# A helical minibinder for an IrrE N-terminal-like domain

The target was an IrrE N-terminal-like domain-containing protein from the bacterial family Planococcaceae, and the sequence used may represent just one of its domains.

Target sequence: MNYTYNILEDYVKNLLHRIDVYHPHQMEIETIANRLGLVVIYTPFSSMRVGKTISLDSRAENKKQWQSFAHELCHVLWHYGNQITMPMTWEVYQEAKARNFALNFCVPSFMLDEIKLPIYHREAVWMIMETFQVDKDFAEQRLEQYLRNLKAANY

The site spanned several strands and their adjoining loops. The strands supplied nonpolar side chains such as Ile41, Met48 and Val50, alongside Thr43 and Thr53, while the loops carried Phe45, Ser46 and Lys52.

The starting binder, 75 residues long: SEEEIEEKILFMIGIYLLENELLSDEDEEEIAALMPNDKAKKVFKKVFKILRDAGGNAKETLNKIADVIVEAYKQ

Predicted starting complex, target first:
């Protein structure tokens, strides 16, 4: 089976390998933030990013904080301006890119390749949720995307 | 809500000013003039004082700012 990573999948793989992250158990906010030189704080405000500072919502569940961290990390890595000063249409575009980044960062293709996903859809979703500490909707969306890319690569 | 948006904006401004070391009297006056109402202006001035009095620990400073904003909007 030939599975060719797209540009984002390769970027995520190279990013994580550069900071010595290879396995799902290493995917922790504080570890990644320290290795990338980011400031992470927890406050009772919805998630935000300013410069290299990420504020995560202290009221949210750990899985939500993790997914939000990945979302805000996208903004740090591509420096897509301040949320305060951006035009609305540019903000929508950047948020769509940040969502796609978060899916691929929290559940990287190179880590998915190394686990044996169950054939039954619901079991595969549960394994992704447990292995990568993401919620059900996030896991379902990522699984669907991954399988779609796998199918496209076999043509 | 409008107040939740004000809280978030105030905190984002606090981070921005700290990261860029924009701590002059002119910086304070410029930002204060942009506040949408008297409450936001008063809270901003408290935030700015914390920024100017900060001893160099960014996380501690930002946590103090967050606490001030939360307390001011608790009502």
């Amino acid at each position: 089976m030939n599975y060719t990573y797209n540009i984002l999948e390769d970027y995520v793989k190279n990013l994580l390998h550069r900071i010595d992250v290879y396995h799902p158990h290493q995917m922790e906010i504080e570890t990644i933030a320290n290795r990338l030189g980011l400031v992470v704080i927890y406050t009772p405000f919805s998630s935000m990013r300013v410069g290299k500072t990420i504020s995560l919502d202290s009221r949210a569940e750990n899985k939500k904080q993790w997914q939000s961290f990945a979302h805000e990390l996208c903004h740090v890595l591509w420096h897509y301006g301040n949320q305060i000063t951006m035009p609305m249409t540019w903000e929508v575009y950047q948020e769509a890119k940040a969502r796609n980044f978060a899916l691929n960062f929290c559940v990287p293709s190179f880590m998915l390749d190394e686990i044996k996903l169950p054939i039954y859809h619901r079991e595969a979703v549960w394994m992704i949720m447990e292995t990568f500490q993401v919620d059900k909707d996030f896991a379902e969306q990522r699984l669907e995307q991954y399988l779609r890319n796998l199918k496209a690569a076999n043509y | 809500s409008e107040e939740e948006i004000e809280e978030k904006i105030l905190f984002m401004i606090g981070i921005y000013l700290l990261e860029n070391e924009l701590l002059s009297d002119e910086d304070e006056e410029e930002i204060a003039a942009l506040m949408p109402n008297d409450k936001a202006k008063k809270v901003f001035k408290k935030v700015f004082k914390i920024l100017r009095d900060a001893g160099g620990n960014a996380k501690e400073t930002l946590n103090k700012i967050a606490d001030v904003i939360v307390e001011a909007y608790k009502q």

Its helices 1 and 4 faced the site. Each mutant was compared with the parent sequence, meaning the best design up to that point, and every substitution was in the binder. All structures and changes in binding described here were computed, and none was measured.

## Helix 1 along the target's strands

The first mutant, p.Ile15Asp/p.Glu19Ser, was predicted to bind far more weakly than the parent sequence. The binder's Ile15 had rested on the target's Val50 and Thr53, while its Glu19 had hydrogen-bonded to Thr53 and to the backbone of Lys52 and Thr53. No reliable complex emerged, so the new contacts were unknown. Plausibly, aspartate put a charge against a nonpolar patch and serine was too short to reach the backbone.

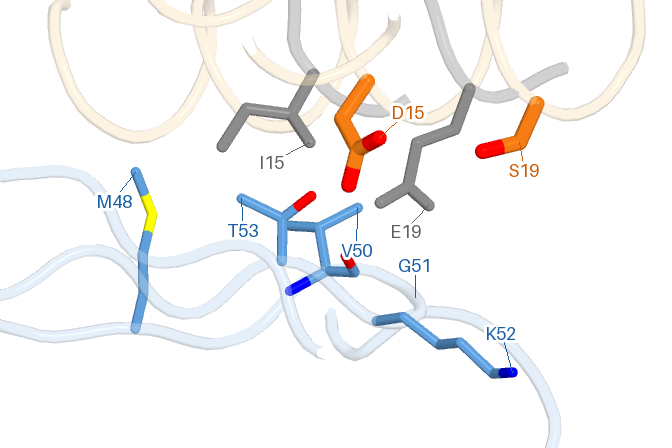
Binder substitutions p.Glu19Ser and p.Ile15Asp near the target's Val50, Lys52 and Thr53, with old side chains gray, new ones orange and target residues blue. These views use one predicted model apiece and draw its polar contacts as dashes; a bond that most other predictions lack is treated as absent in the text.

Next, p.Lys8Pro/p.Met12Leu/p.Glu19Gln/p.Ile69Val underperformed badly in silico, again without a dependable pose. The binder's Lys8 had hydrogen-bonded to the target's Ser46 and the Ser47 backbone, and leaned on Met48. Proline cannot supply those bonds and tends to disrupt helices, though the three milder changes may have contributed too.

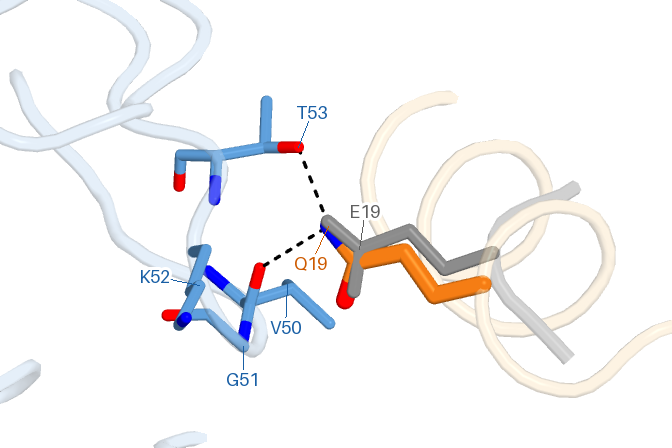
The binder's p.Glu19Gln beside target residues Gly51, Lys52 and Thr53.

For p.Lys8Arg/p.Phe11Tyr/p.Ile15Lys/p.Ala66Leu, the predicted effect was strongly negative, and the binder's placement was uncertain. Its Phe11 had nestled among the target's Ile41, Thr43, Phe45 and Met48. A hydroxyl there, a charge at position 15 or extra bulk at 66 could each have upset the nonpolar packing.

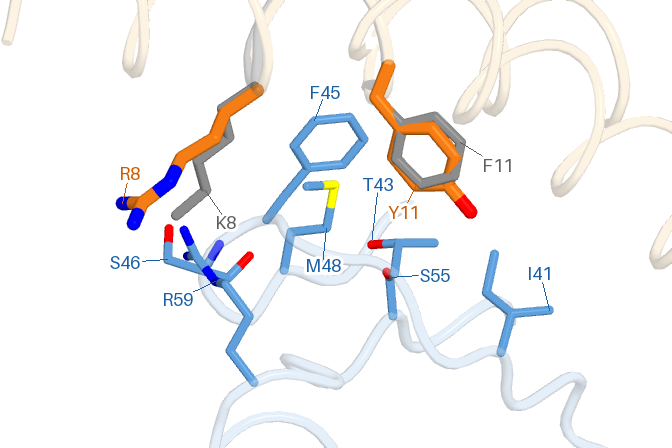
Binder substitutions p.Phe11Tyr and p.Lys8Arg, overlaid on the parent's pose, near the target's Ile41, Phe45, Ser46 and Met48.

## Where helices 1 and 4 meet Ile41, Thr43 and Phe45

The mutant p.Glu7Arg/p.Phe11Tyr/p.Leu62Tyr/p.Ala66Ile scored far below the parent sequence in silico. On helix 4, Leu62 had touched the target's Ile41, and Ala66 had fitted against Thr43 and Phe45. All four replacements were larger, which suggested crowding, but there was no trustworthy structure in which to check.

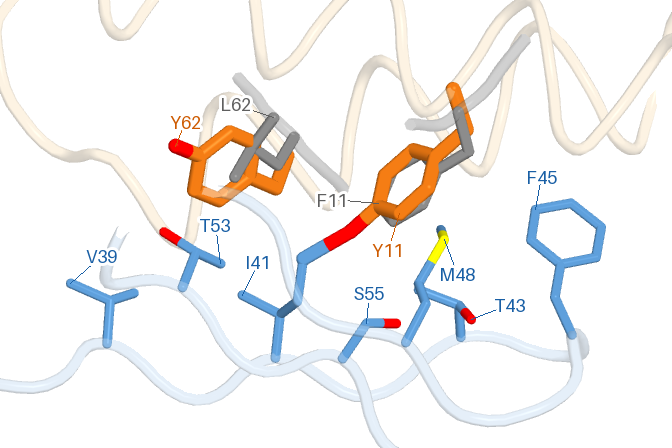
The binder's p.Phe11Tyr and p.Leu62Tyr with target residues Ile41, Thr43 and Met48.

With p.Glu7Gln/p.Phe11Leu/p.Asn57Thr/p.Ala66Thr, predicted binding was stronger. The binder's Gln7 kept its contact with the target's Phe45. Leu11 still met Thr43, Phe45 and Met48, though not Ile41, and Thr66 held Thr43 but left Phe45. Position 57 had no lasting target contact in either form.

Elsewhere, the binder's Glu4 gained a salt bridge to the target's Arg59. Its Lys8 picked up Phe45 while losing the bond to the Ser47 backbone, and its Lys59 eased away from Val39 and Ile41. A smaller residue at 11 may have let the helices settle differently, but no single substitution could take the credit. This mutant became the parent sequence.

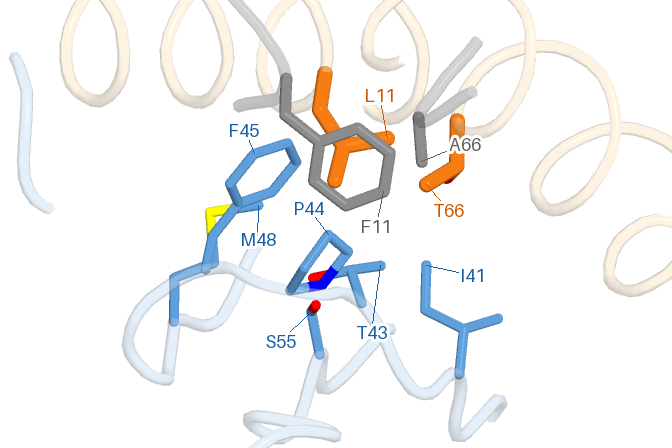
Binder substitutions p.Phe11Leu and p.Ala66Thr against the target's Thr43, Phe45 and Met48.

## The edge of the site at Gly51, Lys52 and Thr53

Predicted binding was much weaker for p.Glu19Tyr/p.Lys59Trp/p.Thr66Leu, which could not be placed with confidence. The parent's Glu19 had lain against the target's Gly51 while hydrogen-bonding to Lys52 and Thr53, an arrangement that a phenol ring would struggle to copy. Tryptophan and leucine also added bulk near the target's Ile41 and Thr43, respectively.

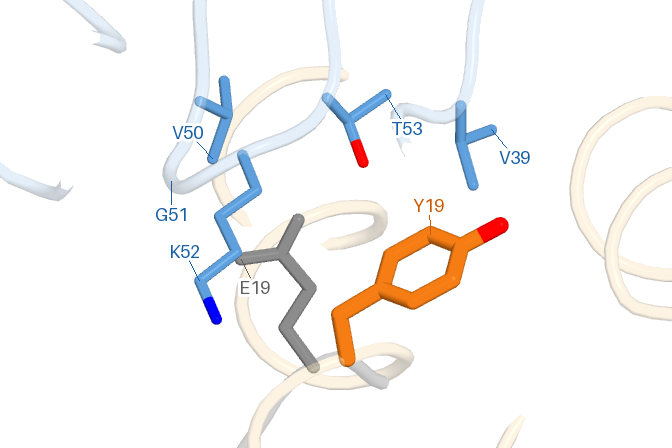
The binder's p.Glu19Tyr near target residues Gly51, Lys52 and Thr53.

The combination p.Gln7Glu/p.Glu19Gln/p.Lys59Glu/p.Thr66Ala underperformed by a wide margin in silico and gave no convincing complex. Positions 7 and 66 had merely returned to their starting residues, which cast suspicion on the other two changes. Glutamine has glutamate's reach but lacks its charge and one acceptor oxygen, while position 59 had its charge reversed.

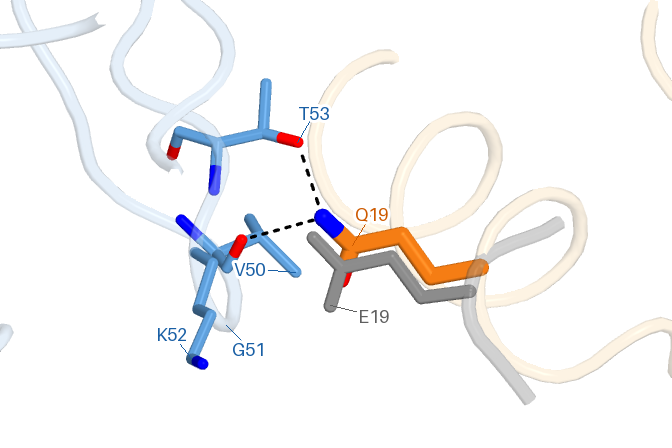
Binder substitution p.Glu19Gln alongside the target's Val50, Lys52 and Thr53.

A large negative effect was predicted for p.Gln7Pro/p.Leu11Lys/p.Met12Arg/p.Glu19Gln. The binder's Leu11 and Met12 had flanked the target's Met48, with Met12 also reaching Val50 and Ile84. No credible pose replaced that arrangement. Burying two positive charges would probably be costly, quite apart from the helical proline and the missing carboxylate at 19.

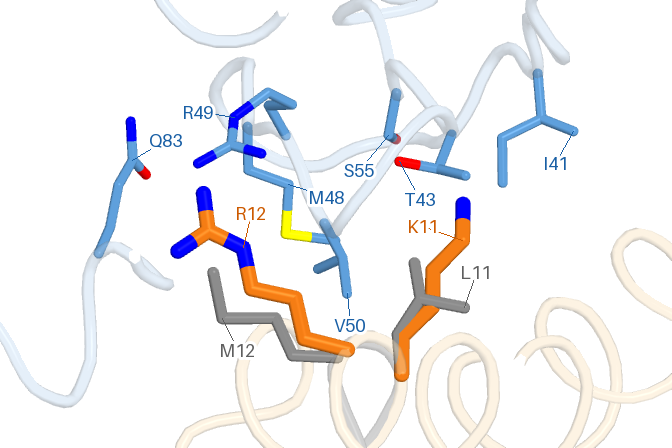
The binder's p.Met12Arg and p.Leu11Lys, superimposed on the parent's pose, near target residues Thr43, Met48 and Val50.

In silico, p.Glu19Asp/p.Leu62Ile scored far below the parent sequence. Here the contacts could be compared. The binder's Ile62 still lay against the target's Ile41, as leucine had, but Asp19 only grazed Val50 and Thr53 and had lost glutamate's hydrogen bonds. Since aspartate keeps the charge and is one methylene shorter, reach was the likely problem, although an effect of Ile62 could not be excluded.

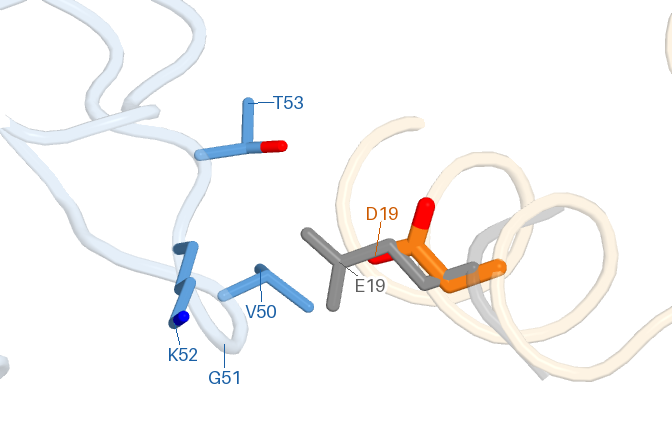
Binder substitution p.Glu19Asp facing the target's Val50, Gly51, Lys52 and Thr53.

## Helix 1 and the loop around Ser46

The mutant p.Glu4Lys/p.Gln7Ala/p.Ile15Tyr/p.Leu62Met was predicted to bind much more weakly, and its pose was unresolved. Lysine replaced the acid that had paired with the target's Arg59, and alanine shortened a side chain that had touched Phe45. Tyrosine may also have been too large for the space Ile15 had filled by the target's Val50 and Thr53.

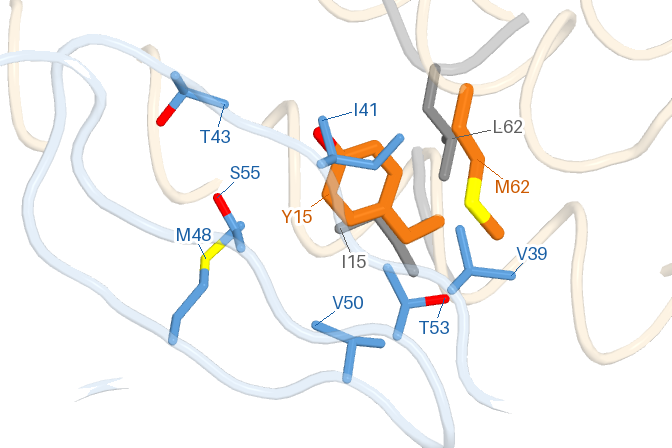
The binder's p.Ile15Tyr and p.Leu62Met with target residues Ile41, Val50 and Thr53.

The predicted effect of p.Lys8Met/p.Thr66His was sharply negative, with no well-defined complex. The binder's Lys8 had laid its carbon chain against the target's Phe45 and Met48 and hydrogen-bonded to Ser46. Methionine could mimic the chain but not the amino group, and histidine might have crowded the target's Thr43.

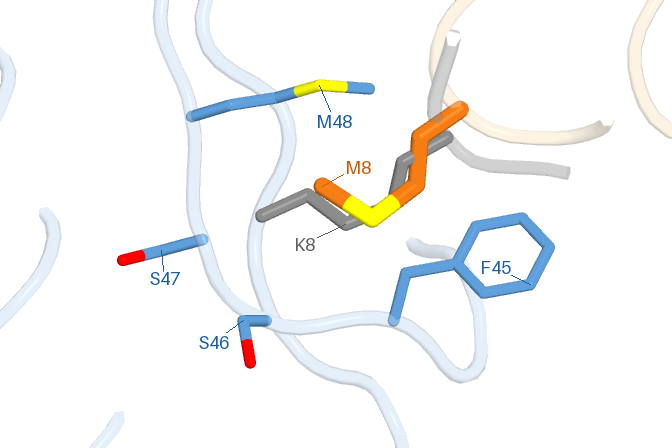
Binder substitution p.Lys8Met beside the target's Phe45, Ser46 and Met48.

The pair p.Lys8Thr/p.Lys59Trp fell well short of the parent sequence in silico and lacked a reliable pose. Threonine can hydrogen-bond, but was probably too short to span the target's Phe45, Ser46 and Met48. Tryptophan, meanwhile, put a large ring where lysine had only brushed the target's Val40 and Ile41.

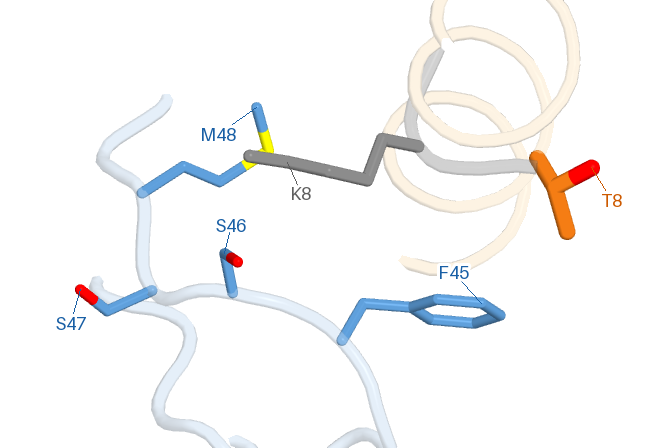
The binder's p.Lys8Thr next to target residues Phe45, Ser46, Ser47 and Met48.

For p.Lys8Arg/p.Tyr16Asp/p.Glu19Gln, predicted binding was far weaker and the docking uncertain. Arginine kept the charge at position 8 with a broader tip, and aspartate replaced a tyrosine that had skimmed the target's Val50 and Asn82. Because Glu19 changed as well, the result could not show whether arginine alone was tolerated.

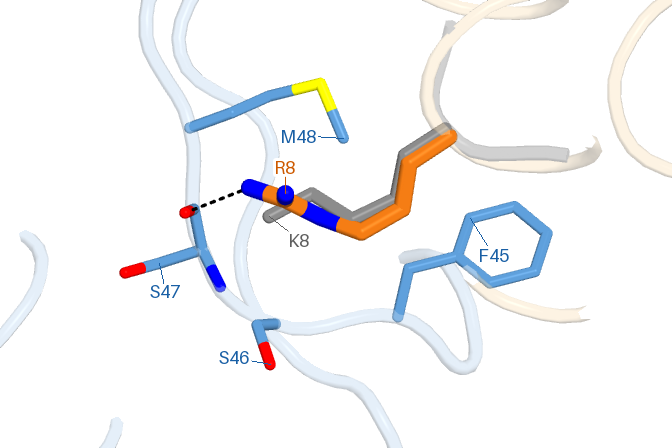
Binder substitution p.Lys8Arg near the target's Phe45, Ser46 and Met48.

## Around Met48 and the binder's periphery

The mutant p.Met12Ala/p.Lys46Ile outperformed the parent sequence in silico. The binder's Ala12 kept contact with the target's Met48 but gave up Val50 and Ile84, while its Glu4 gained packing against Phe45. Binder position 46, on helix 3, stayed out of steady contact with the target. Alanine, being small and helix-friendly, may have let helix 1 seat more comfortably. Both substitutions were carried forward.

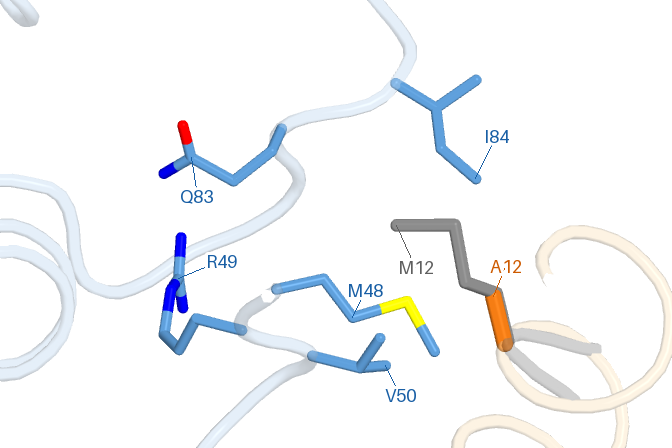
The binder's p.Met12Ala with target residues Met48, Val50 and Ile84.

Then p.Glu2Gln/p.Ala12Met scored below this new parent sequence in silico. The binder's Met12 regained the target's Val50, but its Glu4 lost both the Phe45 contact and a hydrogen bond to the Ser46 backbone. With position 2 making no regular target contact, the result supported a preference for alanine at 12.

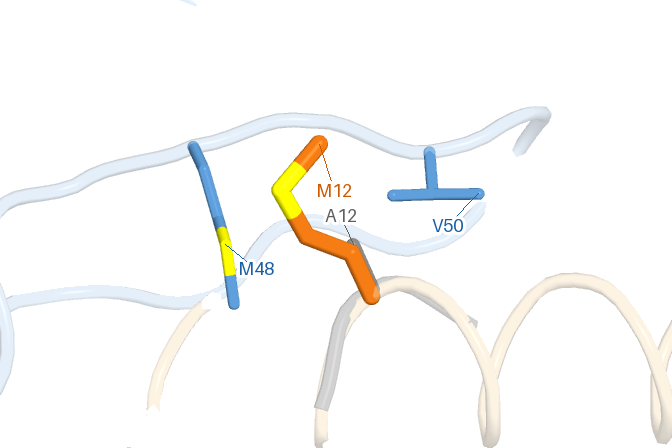
Binder substitution p.Ala12Met against the target's Met48 and Val50.

The predicted effect of p.Leu10Val/p.Asp27Ser/p.Gly55Lys was positive. None of these positions, on helix 1, helix 2 and a loop respectively, touched the target consistently before or after, so the contacts did not explain the gain. All three substitutions entered the parent sequence.

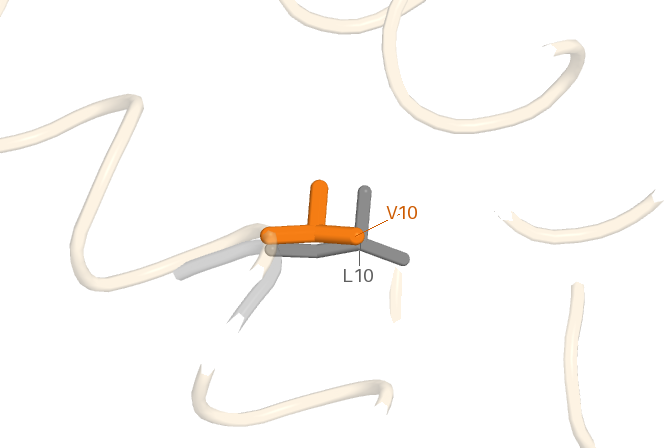
The binder's p.Leu10Val, with no target residue close enough to be drawn.

The mutant p.Ala12Met/p.Thr66Ala was predicted to bind more weakly. The binder's Met12 extended past the target's Met48 to Val50, Gln83 and Ile84, and its Lys59 gained contact with Val39, but Ala66 scarcely reached Thr43. Looser packing at 66 may have contributed, and once again the wider reach of methionine at 12 came with a poorer prediction.

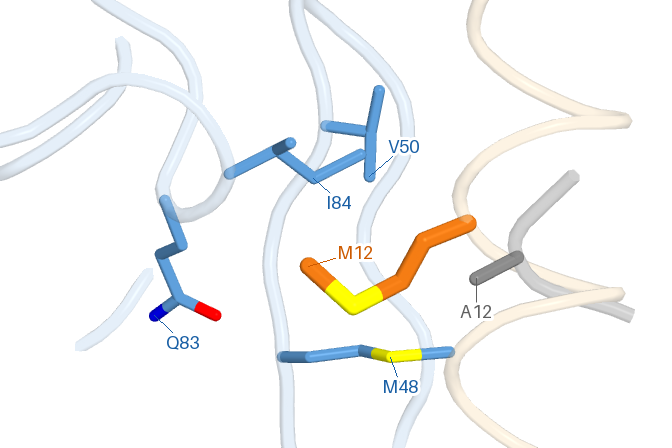
Binder substitution p.Ala12Met among the target's Met48, Val50, Gln83 and Ile84.

## The helix ends near Phe45

In silico, p.Glu4Lys/p.Ile69Gln underperformed heavily. The binder's Glu4 had touched the target's Phe45, hydrogen-bonded to the Ser46 backbone and paired with Arg59, whereas Lys4 made no stable contact. Gln69 lost isoleucine's light touch on Phe45.

The pose also shifted. The binder's Lys8 lost a bond to the Ser46 backbone, its Lys59 lost a salt bridge to the target's Glu30, and its Val70 came off Phe45. Charge reversal opposite the target's Arg59 seemed the likelier cause, though it was not tested alone.

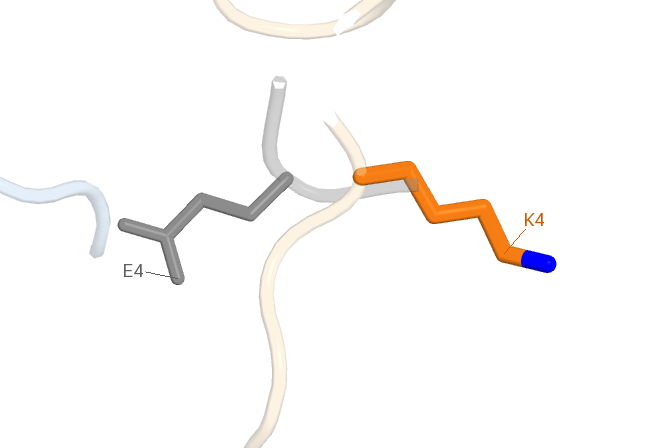
The binder's p.Glu4Lys, with the parent overlaid on the new pose and no target residue near enough to be drawn.

## What the target wants from a binder

The best design overall was the p.Leu10Val/p.Asp27Ser/p.Gly55Lys mutant, which also inherited p.Glu7Gln/p.Phe11Leu/p.Asn57Thr/p.Ala66Thr and p.Met12Ala/p.Lys46Ile. It had a confidently modelled interface and was predicted to bind far more tightly than the starting binder.

Its sequence: SEEEIEQKIVLAIGIYLLENELLSDESEEEIAALMPNDKAKKVFKIVFKILRDAKGTAKETLNKITDVIVEAYKQ

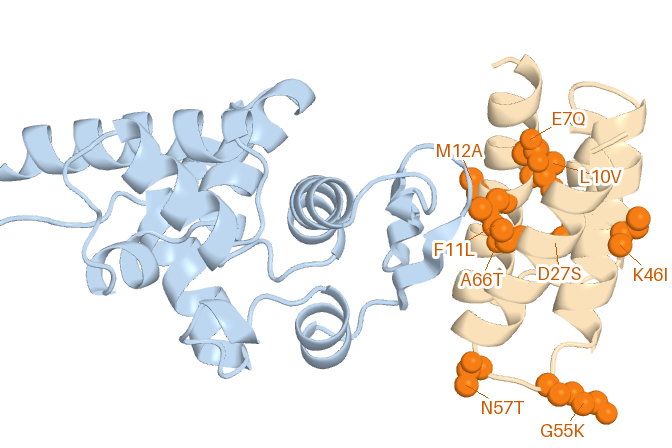
The whole final complex, with the target pale blue, the binder pale orange and side chains that differ from the start shown as orange spheres.

The predictions favored a compact nonpolar center. On helix 1, Leu11 covered the target's Ile41, Phe45 and Met48, a small Ala12 sat against Met48, and Ile15 met Val50 and Thr53, with Gln7 alongside Phe45. From helix 4, Leu62 rested on the target's Ile41, Thr66 on Thr43, and Val70 on Pro44 and Phe45.

Around that center, they favored long, charged side chains. The binder's Glu19 reached the target's Lys52 and Thr53 backbone, its Lys8 combined nonpolar packing with hydrogen bonds to Ser46, and its Glu4 and Lys59 paired with the target's Arg59 and Glu30, respectively. Every mutant that replaced one of these residues scored far lower, though always in company with other substitutions.

With the same caveat, the predictions argued against charges at binder positions 11 and 15, tyrosine at 11, 15 or 62, anything bulkier than threonine at 66, and proline in helix 1. They also favored alanine over methionine at 12, even though methionine touched more of the target.